Designing an antibody against a DUF4357 domain

The target is a DUF4357 domain-containing protein from Lactobacillales, and the sequence may represent just one domain of it.

Target sequence: MNQGKKETIIAHGKQTSEGFVIFKGSNIKPVTVKSVPAKTLKDRERANLDDNFVLLEDTLFNSPSSAASFVTGYSINGKDAWKDEKGRTLNEIEKSE

The binder is an antibody Fv, starting from these heavy and light variable domains: VH: QVQLVQSGAEVKKPGSSVKVSCKASGGSVSNNPFSWVRQAPGQGLEWMGWINQILRDINYAQKFQGRVIITADESSNTAYMELNSLKSEDTAVYYCAKNKDEDTDGFELSYMIILDIWGQGTMVTVSS VL: DIVLTQTPLSLPVSLGDQASISCRSSQSLLNSNGNTYLHWYLQKPGQSPKLLIYKVSNRDSGVPDRFSGSGSGTDFTLKISRVEAEDLGVYFCSQSKNPDSITFGAGTKLELK

Predicted structure:
């Protein structure tokens, strides 16, 4: 029996004064790596996801990095991973200010 | 205004290898997935694989698994595709292409592949 | 792999005609996140492909509004309301529902009668 084929994964979000919000309708990778942060596993257990790993409500995270790790299932620098409509990362936006 | 400029045409013998380069300007090879697509003379388009350096993910089409190596070098802002054990049926134009950034309010993290900017193509001819 | 079947393979037209190109998928292209990952590319003679339409009906930047896409599930259509000379070339549909196995239709050549 095959493991499920990959589907296209896409997540949308924004920075707020309270942290980083991932919007309802975003989906996440169903599989994590062995080195995944314990916080990411807890976030995935607590999140309101359907059986297809689609978020059923907007979900707040402490940082862009914790939000990115939630989507990818491994530790990643969120300032490099999240891109705006012009393809700029958070780091690129910060440096242009 | 991302532009992709590929290396020049190559003539190769069967059994050899080719490595095609794709230099990006106006954008970063690290920020977007880059795909390689080929087109045999008079034929359609065939996807070979993609690389995303930020998400540390590489995928190859099953047909090319074991023969293709896709890499990217951030310091030169260049993506590469190497195809080994060349056969005459590998004669094709090889394109690199950049994934599209979606129009969105806010931020996006995406594994979606939509190829909006294409290189000029590199003709690889494999003949004995 | 998801097979995309385009019809017709050749579409002769006169300038000003309406043109319609069909793409049928062997599997639904609806993703679990509600998006449908069917795209259209145009390759003009001697040129690289260019993106026209993404996710069924969204025109890429700079694409004229005479191009429209529609469809759902497995059946999709690209329409050109009034064909102009610059629209001639080969149209390819493509799917990216499965990012590990991206596929293209065989192409439809839009050409003058």

The site includes the target strand from Ile9 to Lys14, helical residues such as Ala68, Val71 and Leu90, and loops around Glu7, Lys29 and Lys83. Numbering is sequential along each chain rather than by an antibody scheme. Binder residues are labelled heavy or light, and all others are the target's.

All structures and binding changes here come from a computational model, not from measurement. Each variant is built on and compared with the template, the best design so far.

1. What happens when heavy L55Y, heavy F107I and light S96N are combined? Heavy Leu55 and light Ser96 hydrogen-bond through their backbones to Tyr74 and Thr8, while heavy Phe107 nestles among Phe20, Trp82, Leu90 and Ile93. The variant underperforms badly in silico and is dropped. The backbone bonds survive and heavy Tyr55 reaches Ala81, but heavy Ile107 loses Ile93 and heavy Arg56 loses its bond to Ser75. Tyrosine's bulk or isoleucine's branching may fit poorly, though no substitution is isolated.

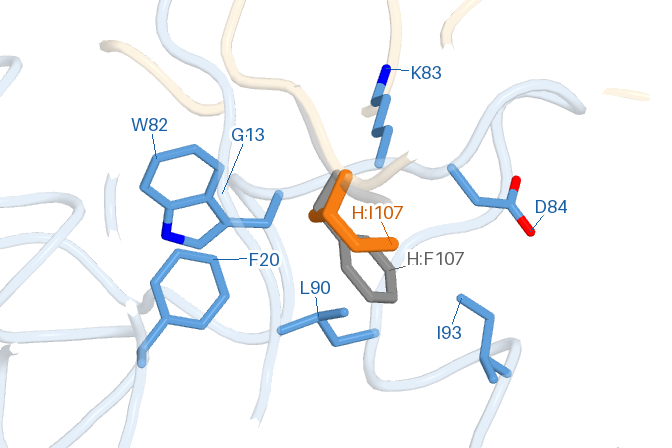
Heavy F107I near Phe20, Trp82, Leu90 and Ile93, with the old side chain gray, the new one orange and target residues blue. Each close-up shows one of several predicted models, with close polar atoms joined by dashes; only those that persist from model to model count as bonds in the text.

2. How does heavy I54N fare, replacing a CDR-H2 isoleucine that rests against Asp80 and Ala81? It outperforms the template in silico and is carried forward. Heavy Asn54 hydrogen-bonds to the Asp80 backbone, and neighbouring heavy Leu55 now meets Ala81. An amide probably suits this spot because it can satisfy a backbone polar group, which a hydrocarbon cannot.

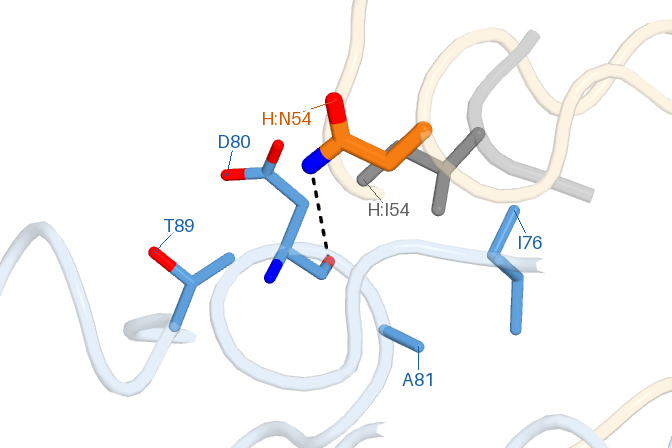
Heavy I54N beside Asp80 and Ala81.

3. What comes of heavy N31L, heavy S110N and light N33F? Heavy Asn31 hydrogen-bonds to Glu92 and the Gly87 backbone, heavy Ser110 touches Ile10, and light Asn33 touches Asn27. In silico, this variant underperforms by a wide margin and is discarded. The Ile10 and Asn27 contacts persist, but heavy Leu31 keeps only a backbone bond to Lys83, and heavy Asn32 loses its bond to that lysine. Lost polar anchoring is a plausible cause, though the other substitutions may contribute.

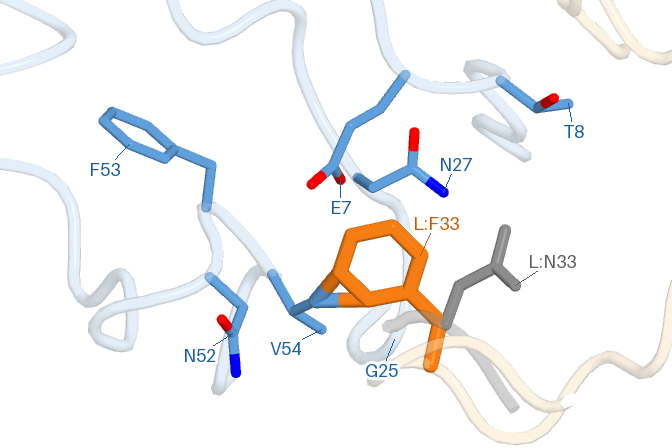
Light N33F near Glu7, Asn27 and Asn52.

4. What if heavy N31S joins heavy G106L and E108L? Heavy Asn31 bonds to Gly87 and Glu92, heavy Gly106 skims Gly13 and the Lys83 loop, and heavy Glu108 lies against Ile10 and His12. The combination underperforms in silico, so the template stays. Heavy Leu106 gains His12 and Phe23, but heavy Leu108 loses Ile10 and heavy Thr104 loses its bond to His12. Like leucine, heavy Ser31 misses Gly87 and Glu92, which again suggests that the asparagine matters.

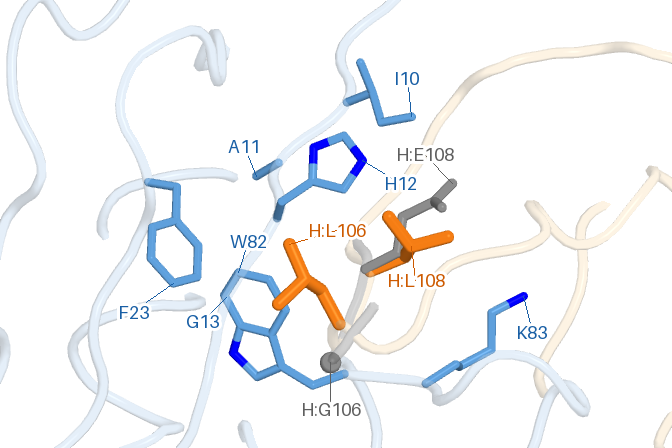
Heavy E108L and G106L near Ile10, His12 and Phe23.

5. Where do heavy L55N and L109M lead? Heavy Leu55 contacts Tyr74 and Ala81, while heavy Leu109 occupies a hydrophobic pocket formed by Ala68, Val71, Thr72, Ala81 and Trp82. The pair underperforms severely in silico and is rejected. The model cannot place the antibody reliably, so contacts offer no explanation. Asparagine gives up hydrophobic surface and methionine is longer and more flexible, so either could be responsible.

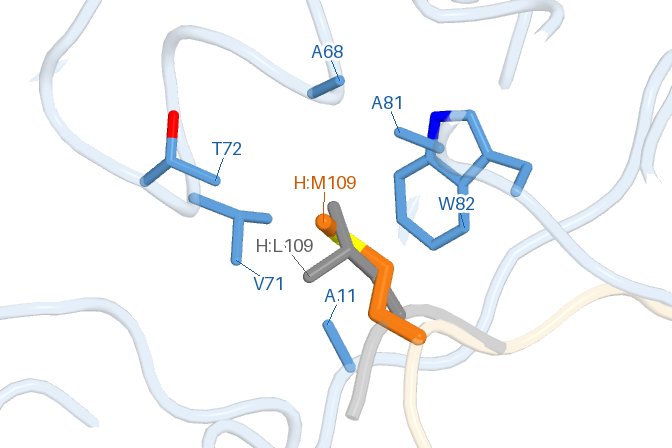
Heavy L109M with Ala68, Val71, Thr72, Ala81 and Trp82.

6. What is the effect of heavy D57E, heavy L109I and light Y37F? Heavy Asp57 forms a salt bridge with Lys29, heavy Leu109 sits in its pocket, and light Tyr37 covers Thr8 and Ile10. This variant outperforms in silico, and all three substitutions enter the template. Heavy Glu57 keeps the salt bridge and also touches and hydrogen-bonds to Tyr74. Light Phe37 retains its neighbours, while heavy Ile109 draws back from Val71 and Thr72. Glutamate's extra reach is an attractive explanation, but it is not tested alone.

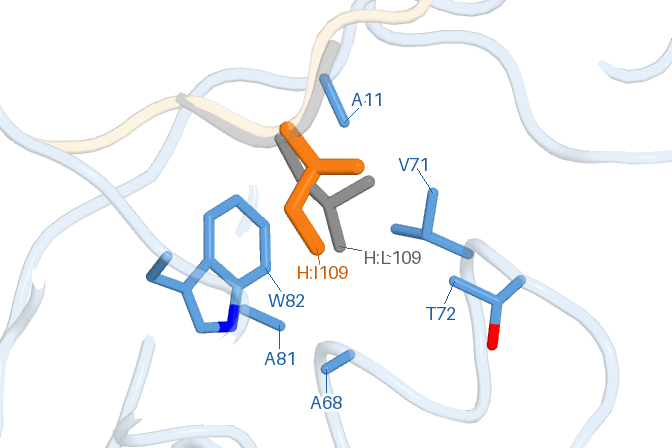
Heavy L109I among Ala68, Val71, Ala81 and Trp82.

7. How do heavy T104H and I109F compare with the template? Heavy Thr104 hydrogen-bonds to His12 and touches Glu85, and heavy Ile109 meets Ala68, Ala81 and Trp82. Together they underperform sharply in silico, and neither is kept. Heavy His104 trades the threonine's contacts for Asp84, while heavy Phe109 adds Val71 and Thr72. Touching more of a pocket need not mean fitting it better: the ring may be too large, although the histidine could share the blame.

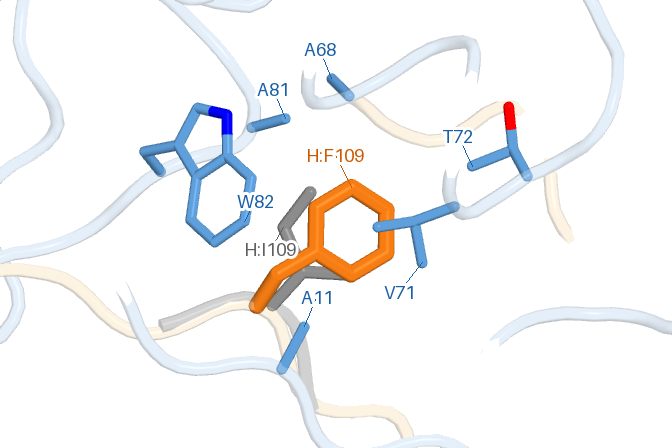
Heavy I109F among Ala68, Val71, Thr72 and Trp82.

8. What follows from heavy D101S and light S32K? Heavy Asp101 only grazes the loop around Glu85, while light Ser32 hydrogen-bonds to Glu7 and touches Asn52. The variant roughly ties in silico and is not adopted. Heavy Ser101 stays peripheral. Light Lys32 keeps the backbone bond to Glu7 but forms no salt bridge. Light Asn31 picks up a bond to Glu7, perhaps offsetting the one lost with the serine hydroxyl.

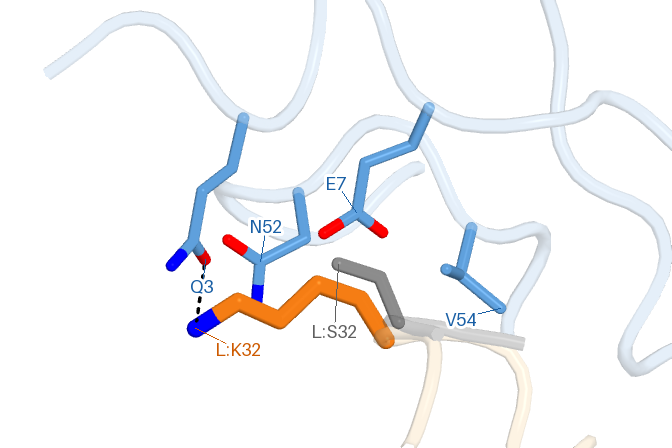
Light S32K near Glu7 and Asn52.

9. What do heavy D101N and E108Y do together? Heavy Asp101 lies loosely near Glu85, and heavy Glu108 touches Ile10 and His12 while pairing backbones with Lys83. In silico the pair outperforms the template and replaces it. Heavy Asn101 settles against Glu85, and heavy Tyr108 keeps the glutamate's contacts while adding a hydrogen bond to His12. Nearby, heavy Glu102 reaches Ile10 and heavy Ile109 regains Val71. The new bond may help, as may shedding negative charge near the acidic Asp84 and Glu85.

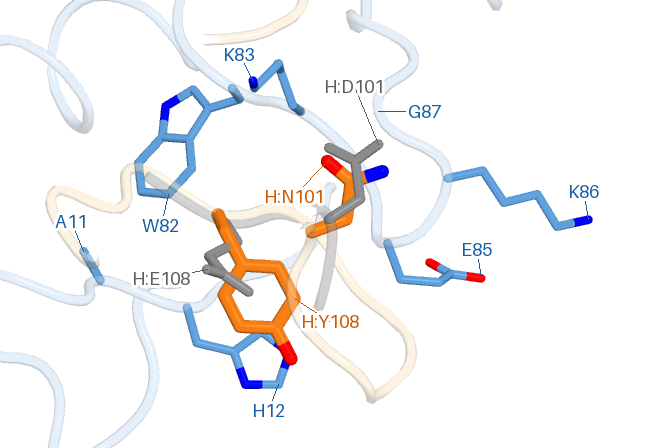
Heavy E108Y and D101N near His12, Lys83 and Glu85.

10. What results from heavy D105T, heavy F107L and light K97R? Heavy Asp105 bonds to His12 through its backbone but sits near the like-charged Glu85. Heavy Phe107 fills its hydrophobic site, and light Lys97 pairs backbones with Thr8 close to Lys5. The outcome is about level in silico, leaving the template unchanged. Heavy Thr105 has no lasting contact, and heavy Leu107 loses Lys83, Leu90 and Ile93, while light Arg97 gains a salt bridge to Glu7. Better charge pairing may balance poorer packing.

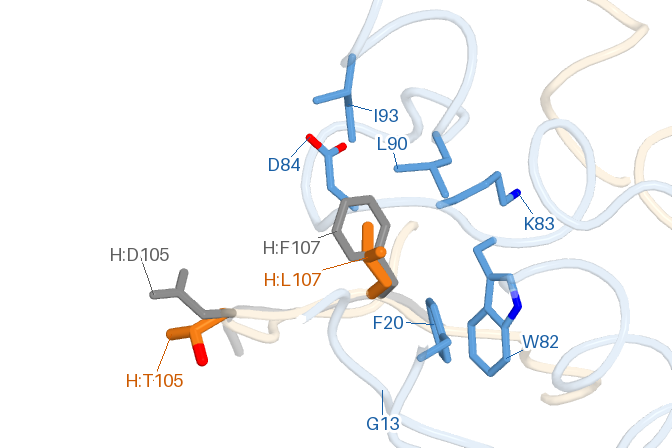
Heavy F107L and D105T, with Phe20, Trp82, Leu90 and Ile93 drawn.

11. How does the design respond to heavy P33L, light L30F and light D100Y? Heavy Pro33 and light Leu30 merely brush Lys83 and Glu7, respectively, and light Asp100 forms a salt bridge with Lys6. The variant holds even in silico and is set aside. None of the new side chains engages firmly, and the salt bridge disappears. These positions probably lie at the rim, where water weakens charge pairs and extra bulk finds little to grip.

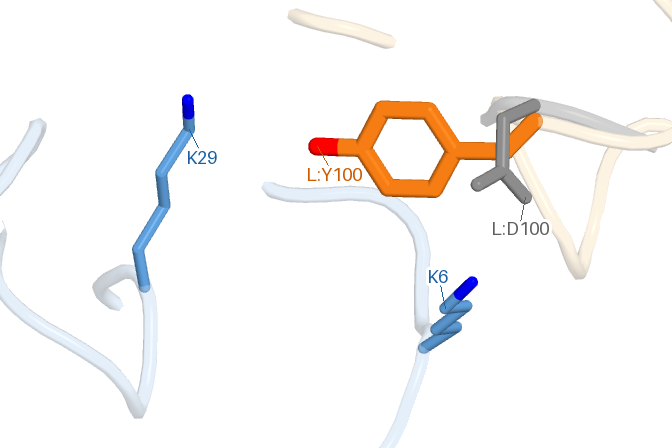
Light D100Y near Lys6 and Lys29.

12. What does heavy Y108A do, removing a ring that contacts Ile10 and hydrogen-bonds to His12? Alanine roughly matches the template in silico, and tyrosine is retained. The backbone bond to Lys83 remains, and heavy Glu102 and Thr104 take over hydrogen bonding to His12. The ring therefore seems dispensable, so its contacts are unlikely to explain the gain in variant 9 by themselves.

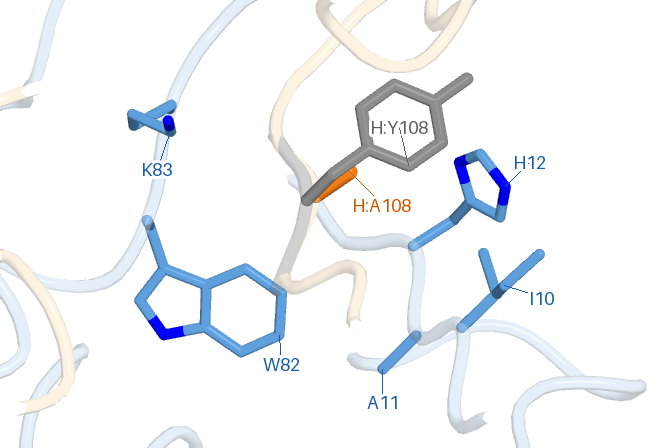
Heavy Y108A near Ile10, His12 and Lys83.

13. What about heavy T104R, where the threonine now makes only glancing contact with His12 and Glu85? It makes no appreciable difference in silico and is not kept. Heavy Arg104 is just as detached and forms no salt bridge with Glu85. This side chain probably faces solvent, and a nearby opposite charge does not guarantee pairing.

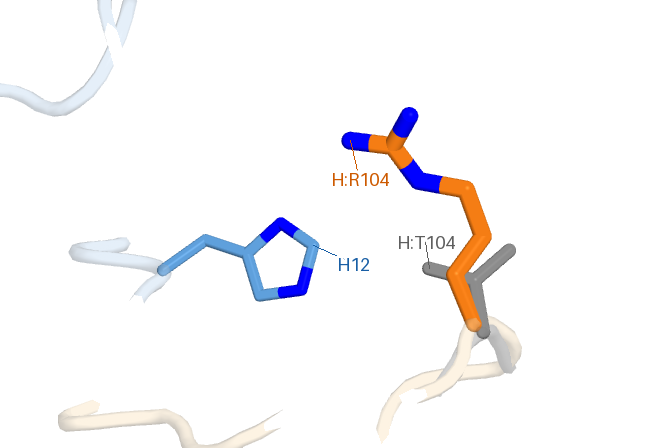
Heavy T104R near His12.

14. How do heavy G106S and light N98E perform? Heavy Gly106 skims His12, Gly13 and the Lys83 loop, and light Asn98 is only loosely near Lys6 and Thr8. In silico they are on a par with the template, which stands. Heavy Ser106 hydrogen-bonds to His12 and touches Phe23, but heavy Asp105 loses its His12 bond and heavy Phe107 loses Phe20. Light Glu98 stays marginal. The heavy loop appears to exchange contacts without net benefit.

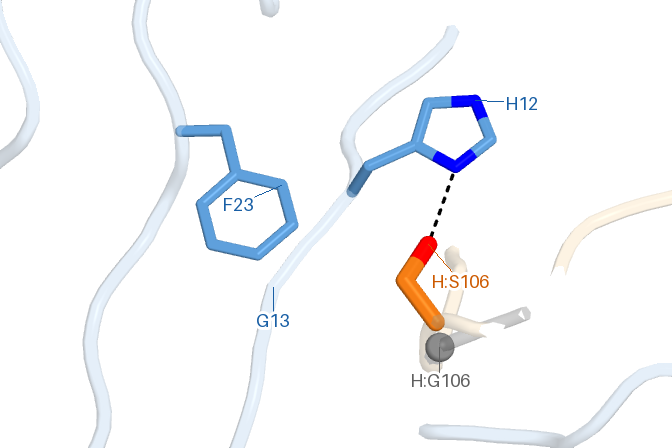
Heavy G106S beside His12, Gly13 and Phe23.

15. What happens with heavy Y108E, heavy Y111I and light P99V? Heavy Tyr108 contacts Ile10 and His12, heavy Tyr111 lies against Ile9 and hydrogen-bonds to Lys29, and light Pro99 touches Glu7 and Thr8. The variant underperforms in silico and is dropped. Heavy Glu108 loses Ile10 and the His12 bond, and heavy Ile111 loses Lys29, although light Val99 gains a backbone bond to Lys6. Since alanine is tolerated at heavy 108, the restored charge or the lost Lys29 contact is a likelier cause than that missing ring.

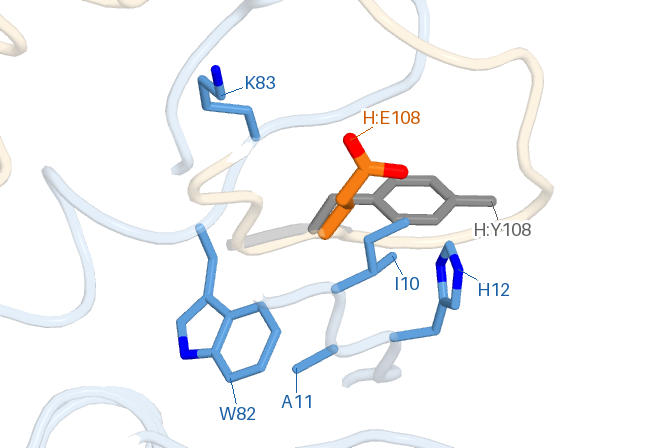
Heavy Y108E near Ile10, His12 and Lys83.

16. What is the outcome of heavy N101Y and light K97Y? Heavy Asn101 touches Glu85, and light Lys97 bonds to Thr8 through its backbone while sitting near Lys5. The result in silico is essentially a draw, and the template is kept. Heavy Tyr101 shifts to Lys86 and Gly87. Light Tyr97 preserves the Thr8 bonds and adds one to Glu7, while heavy Glu102 loses Ile10 and heavy Ile109 loses Thr72. Gains and losses may cancel.

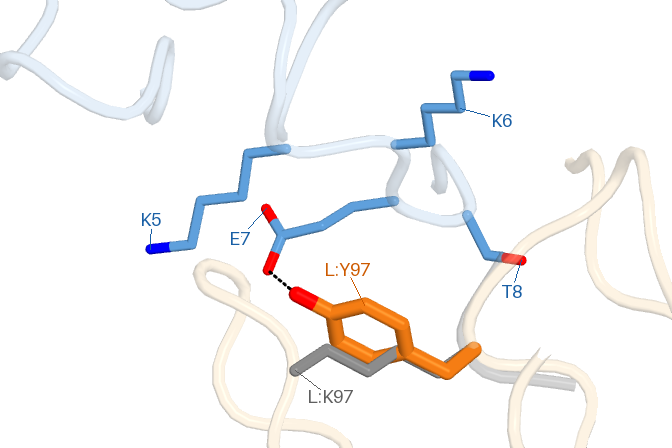
Light K97Y near Lys5, Glu7 and Thr8.

The best design overall is variant 9, carrying heavy I54N, D57E, D101N, E108Y and L109I with light Y37F. It far outperforms the starting antibody in silico, and its interface is predicted with confidence.

Final sequence: VH: QVQLVQSGAEVKKPGSSVKVSCKASGGSVSNNPFSWVRQAPGQGLEWMGWINQNLREINYAQKFQGRVIITADESSNTAYMELNSLKSEDTAVYYCAKNKNEDTDGFYISYMIILDIWGQGTMVTVSS VL: DIVLTQTPLSLPVSLGDQASISCRSSQSLLNSNGNTFLHWYLQKPGQSPKLLIYKVSNRDSGVPDRFSGSGSGTDFTLKISRVEAEDLGVYFCSQSKNPDSITFGAGTKLELK

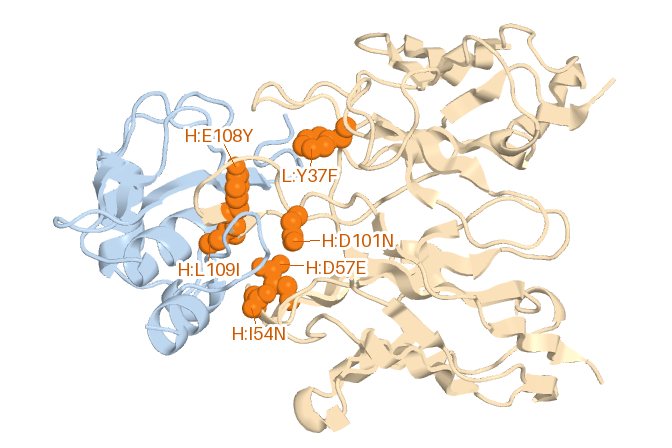
The whole final complex, with the target pale blue, the binder pale orange and side chains that differ from the start as orange spheres.

The predictions favor a CDR-H3 that lies along the target strand, with heavy 107, 109 and 111 pairing backbones with Gly13, Ala11 and Ile9, and heavy 108 with Lys83. Heavy 107 suits a large hydrophobic side chain, with phenylalanine reaching furthest and leucine tolerated in one combination. Heavy 109 suits isoleucine or leucine. Tyrosine at heavy 111 engages both Ile9 and Lys29, while heavy 108 accepts tyrosine or alanine.

Around this core, the model favors asparagine at heavy 54 for the Asp80 backbone, the only gain traced to a single substitution. The best design also has asparagine at heavy 31 for Glu92, leucine at heavy 55 for Ala81, and glutamate at heavy 57 for Lys29 and Tyr74. Its light chain holds Glu7 and Thr8, largely through backbone bonds, with phenylalanine at light 37 covering Ile10.

The changes to avoid are inferred from combined substitutions: replacing heavy Asn31, Leu55 or Tyr111, putting isoleucine at heavy 107 or methionine or phenylalanine at heavy 109, and returning an acid to heavy 108. Extra bulk or charge at the rim brings little predicted gain in binding.